Nanobody substitutions at the surface of a MoaD/ThiS family protein

A lone cysteine marks the binding site on the target, a MoaD/ThiS family protein. It ends a glutamate-bearing strand beside an alanine-rich helix.

Target sequence: MAPHHAAMQVRFHGRDHNMEIECDEGTSVREALAAAGVLASTVIVSHDGVVLPHATLLNADVSLLVTTVSSGG

Starting nanobody: QVQLVESGGGLVQPGGSLRLSCVASGFTYDSGVLEFMGWFRQAPGKEREGLSRISIGPHSVKSYSDSVKGRFTISRDNAKNTVYLQMNSLKPEDTAVYYCARLYGYQDIDEIKYYWGQGTQVTVSS

All structures and binding effects here are computed, so however plausible, they remain unmeasured predictions. Numbering runs sequentially along each chain and follows no antibody scheme. Each trial makes substitutions in the incumbent, the best nanobody so far, and is compared with it.

Trial 1. Binder K62 pairs backbones with target E22 and rests against it, while binder E111 grazes target L39. What do K62->T and E111->G do?

Prediction: The variant is a far poorer predicted binder. It has no reliably modelled pose, so contacts cannot explain the loss or assign it to either substitution.

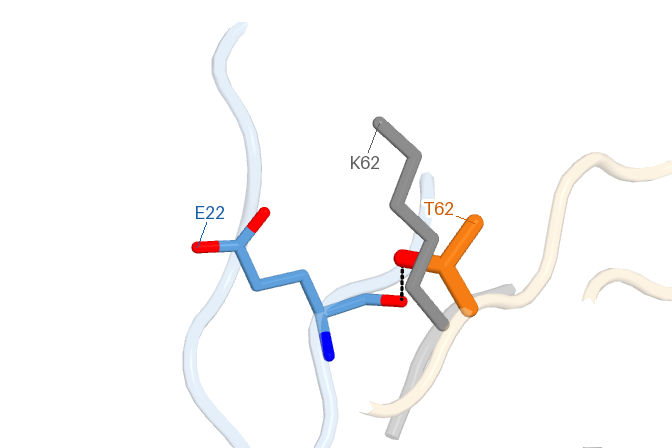
K62->T near target E22, with the old side chain gray, the new one orange and target residues blue. Here and below, any dashes link polar atoms that lie close in one sampled model; only those that persist from model to model count as bonds in the text.

Trial 2. In CDR3, Q107 lies against target R30, and I112 against target G37 and L39. How do Q107->Y and I112->E fare?

Prediction: The pair is expected to hurt, and the bound arrangement is uncertain. Placing a charge beside the target's nonpolar L39 may be costly, though the tyrosine could also contribute.

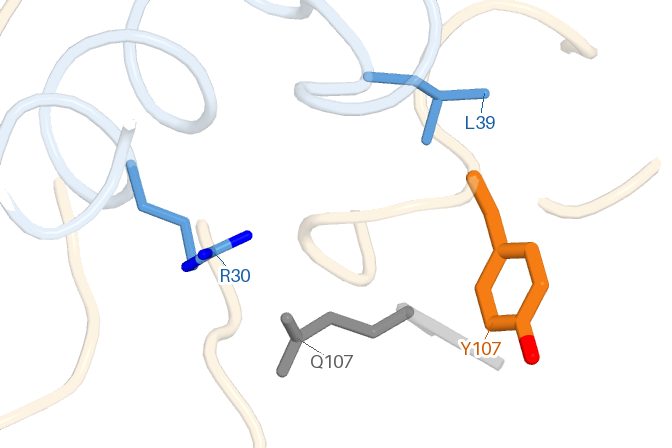
Q107->Y, overlaid on the earlier pose, with target R30 and L39.

Trial 3. Binder F36 covers target A34 and A35, while binder D110 skims target L39 and S41. What follows from F36->V with D110->L?

Prediction: Predicted binding is about unchanged, and the incumbent stays. V36 keeps target A34 but loses A35, and L110 remains peripheral. An aromatic ring at binder position 36 seems dispensable.

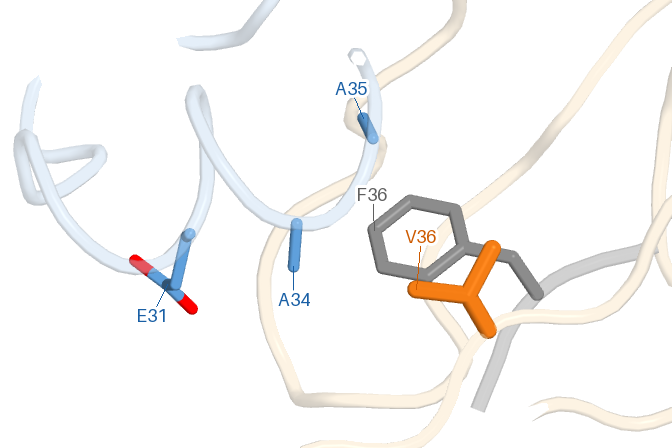
F36->V with target E31, A34 and A35.

Trial 4. V61 in CDR2 sits against target C23 and A35, between strand and helix. What does V61->H do?

Prediction: This substitution is predicted to weaken binding. No dependable pose emerges, but a polar ring plausibly suits these nonpolar neighbours less well than valine does.

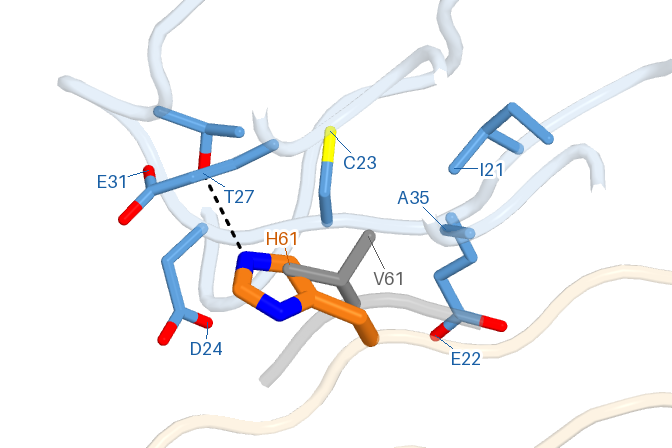
V61->H with target I21, C23, T27, E31 and A35.

Trial 5. Binder H59 touches target T27 and hydrogen-bonds to target E31, while binder K62 lies along target E22. What comes of H59->K with K62->T?

Prediction: The pair is predicted to be harmless, with no clear gain, and is not kept. K59 forms a salt bridge with target E31 and a hydrogen bond to the target's G26 backbone. T62 keeps the backbone bond to target E22 but loses the packing, so gain and loss may cancel.

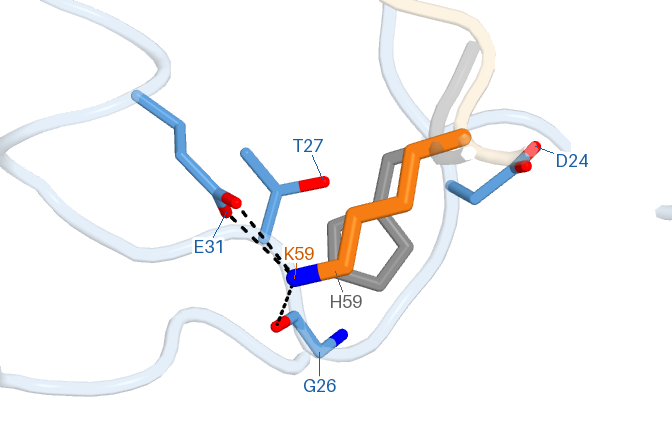
H59->K with target D24, G26, T27 and E31.

Trial 6. S60 in CDR2 hydrogen-bonds through its backbone to target D24. Does S60->I matter?

Prediction: The variant is predicted to bind better and becomes the incumbent. I60 makes the same backbone bonds, and binder L34 now meets target R30. The local contacts do not explain the gain, though a branched side chain might steady the loop.

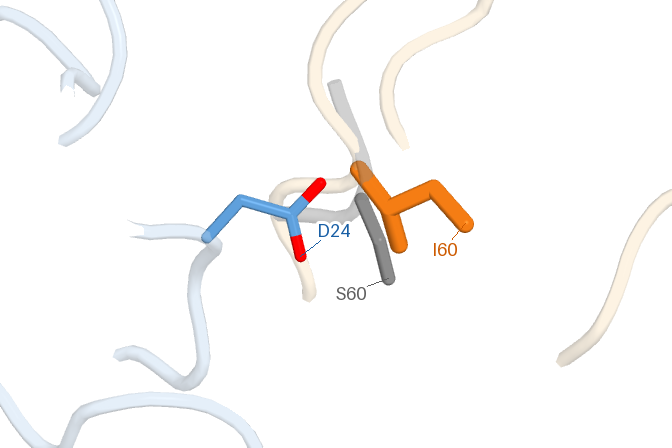
S60->I beside target D24.

Trial 7. L34 in CDR1 leans on target R30, E31 and A34. What is the effect of L34->H?

Prediction: It is predicted to be harmful. H34 retains only a faint contact with target E31, suggesting that leucine's flexible hydrocarbon fits the helix better than a flat, polar ring.

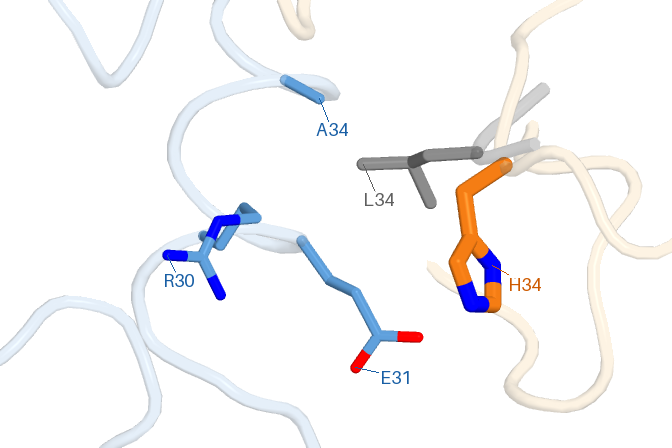
L34->H with target R30, E31 and A34.

Trial 8. Binder R53 brushes the target from A34 to G37, and the backbone of binder I60 bonds to target D24. How do R53->T and I60->A turn out?

Prediction: This variant is predicted to bind far worse and cannot be placed with confidence. Both side chains shrink, perhaps removing cover from the helix end or support from the loop, but their effects cannot be separated.

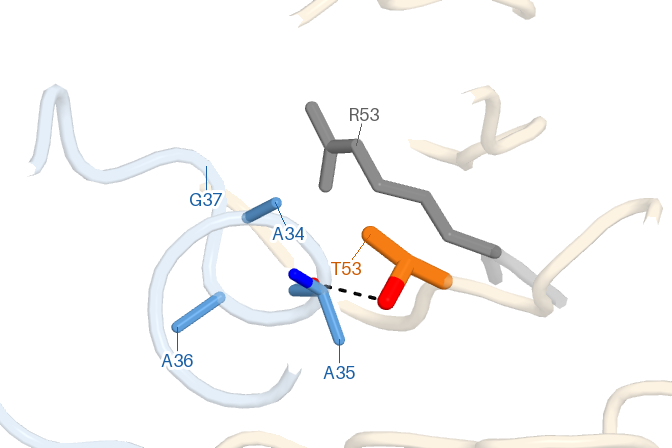
R53->T with target A34, A35, A36 and G37.

Trial 9. Binder F36 contacts target A34 and A35, and binder I112 contacts target L39. What happens with F36->I and I112->G?

Prediction: Binding is expected to stay much the same, so the incumbent remains. I36 holds target A34, while G112 scarcely reaches target L39. New contacts from binder R53 to target G37 and binder H59 to target T27 may compensate.

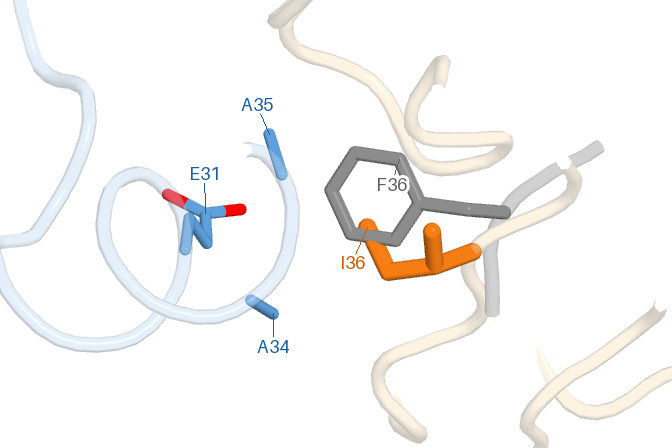
F36->I with target E31, A34 and A35.

Trial 10. Binder R53 lightly touches the end of the target helix, and binder H59 hydrogen-bonds to target E31. What do R53->T and H59->Q bring?

Prediction: They are expected to hurt greatly, and no trustworthy pose results. Both trials containing R53->T fare badly, which suggests that the arginine matters despite its light contacts, although it is never changed alone.

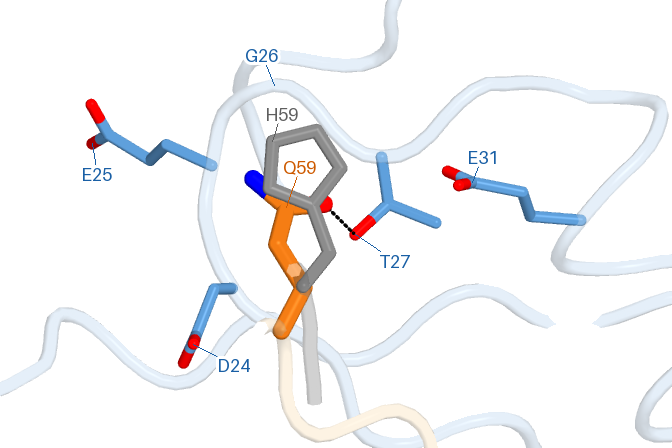
H59->Q with target D24, G26, T27 and E31.

Trial 11. With binder H59 bonded to target E31 and binder K62 against target E22, how do H59->R and K62->T compare?

Prediction: The result is a poorer predicted binder. R59 forms a salt bridge with target E31 and touches target D24, G26 and T27, while T62 keeps only its backbone bond. Lost packing on target E22 or arginine's bulk may count, but the contacts give no clear explanation.

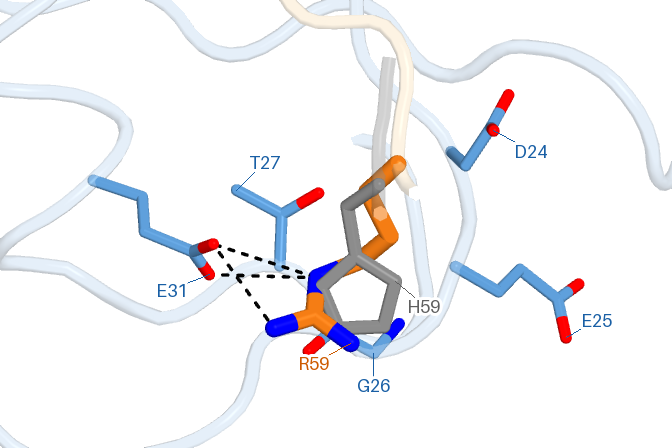
H59->R with target D24, G26, T27 and E31.

Trial 12. Binder V61 meets target C23 and A35, and its neighbour K62 meets target E22. What is the effect of V61->L with K62->I?

Prediction: The pair is predicted to strengthen binding, and both join I60 in the incumbent. L61 keeps valine's partners and adds target T27 and E31, while I62 preserves the backbone bond. Leucine probably fills the space between strand and helix more fully, though this trial does not isolate it.

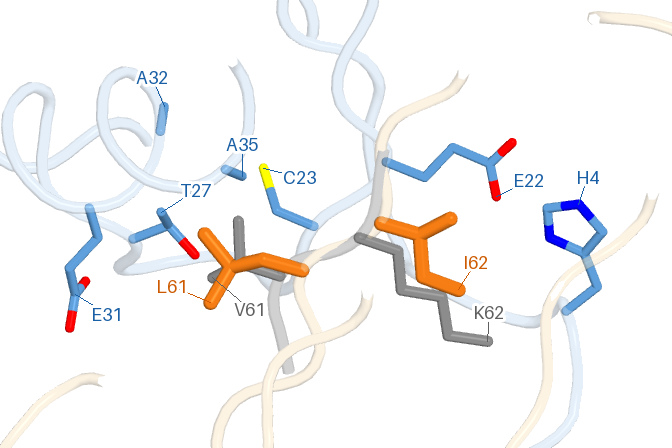
V61->L and K62->I with target E22, C23, T27, E31 and A35.

Trial 13. Binder L34 now rests on target E31 and A34. How does L34->Q fare?

Prediction: Glutamine is expected to hurt. It hardly reaches either residue, and as with histidine, a polar group seems a poor replacement for leucine against this helix.

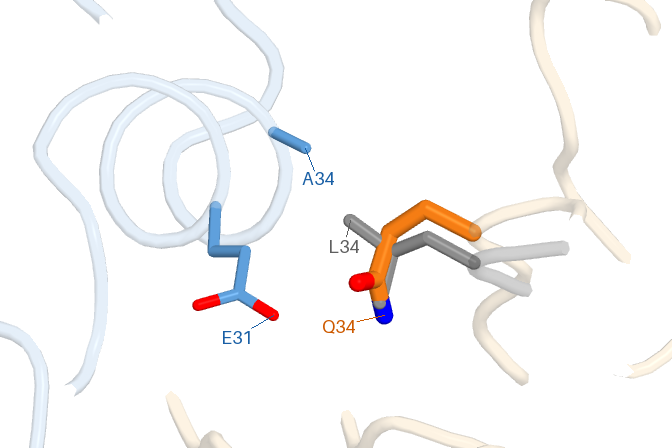
L34->Q with target E31 and A34.

Trial 14. Binder L61 touches target C23, T27, E31 and A35, and binder I62 pairs backbones with target E22. What do L61->I and I62->T do?

Prediction: The variant is predicted to bind worse. T62 keeps the backbone bond, but I61 reaches only target C23 and A35, as valine does. Leucine's shape may matter more than its size, although threonine could share the blame.

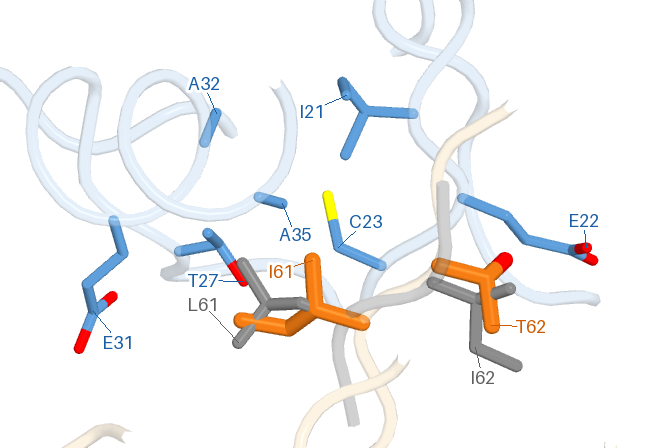
L61->I and I62->T with target E22, C23, T27, E31 and A35.

Trial 15. Binder F36 lies over target A34 and A35, and binder I112 over target G37 and L39. What follows from F36->Y with I112->F?

Prediction: Together they are predicted to weaken binding sharply. Y36 adds a hydrogen bond to the target's E31 backbone, and F112 spreads onto target A34 and V38, while binder Y106 loses its hold on target A34. Crowding by the larger side chains may outweigh the added contacts.

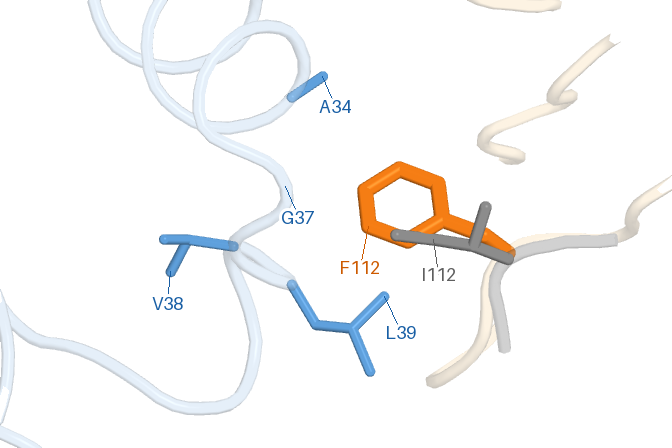
I112->F with target A34, G37, V38 and L39.

Trial 16. Binder H59 now only grazes target D24 and E31, and binder I62 bonds through its backbone to target E22. What comes of H59->K with I62->K?

Prediction: The pair is predicted to be helpful and is kept. K59 forms a salt bridge with target E31, and K62 retains the backbone bond. Elsewhere, binder D66 trades a hydrogen bond to target N18 for a salt bridge with target R11. Two lysines plausibly suit this acidic surface, which would fit the lack of gain when K59 comes with T62.

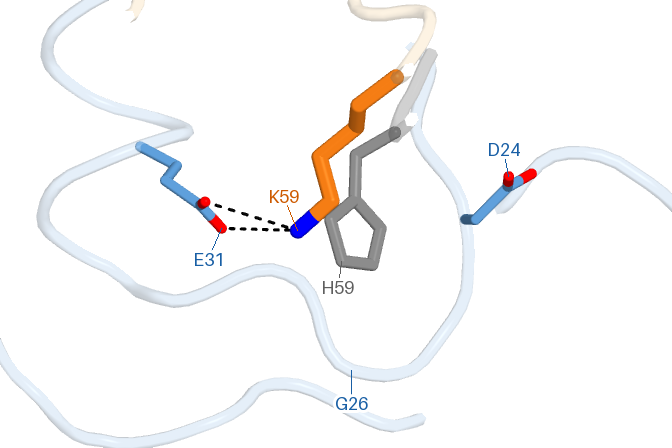
H59->K with target D24, G26 and E31.

The best design overall carries H59->K, S60->I and V61->L, with lysine restored at position 62. It is a far better predicted binder than the start, and its interface is modelled with confidence.

Final sequence: QVQLVESGGGLVQPGGSLRLSCVASGFTYDSGVLEFMGWFRQAPGKEREGLSRISIGPKILKSYSDSVKGRFTISRDNAKNTVYLQMNSLKPEDTAVYYCARLYGYQDIDEIKYYWGQGTQVTVSS

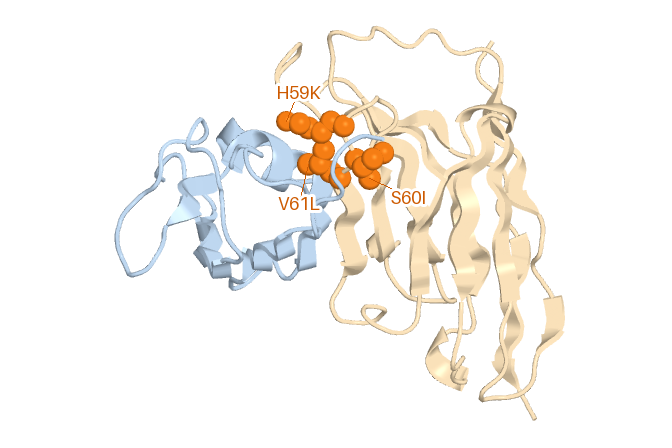
The final complex, with the target pale blue, the binder pale orange and side chains that differ from the start as orange spheres.

The predictions favor a binder whose positions 62 and 64 pair backbones with target E22 and E20, with leucine at 61 reaching target C23, E31 and A35. Around this core they favor isoleucine at 60 and lysines at 59 and 62, facing the target's glutamates. Along the target helix, the binder does best with leucine at 34 and probably arginine at 53.

Binder positions 36 and 112 tolerate smaller side chains in the combinations tried, but enlarging both is predicted to be very harmful. The predictions also argue against polar residues at binder positions 34 and 61 and, less certainly, against an acidic residue beside target L39.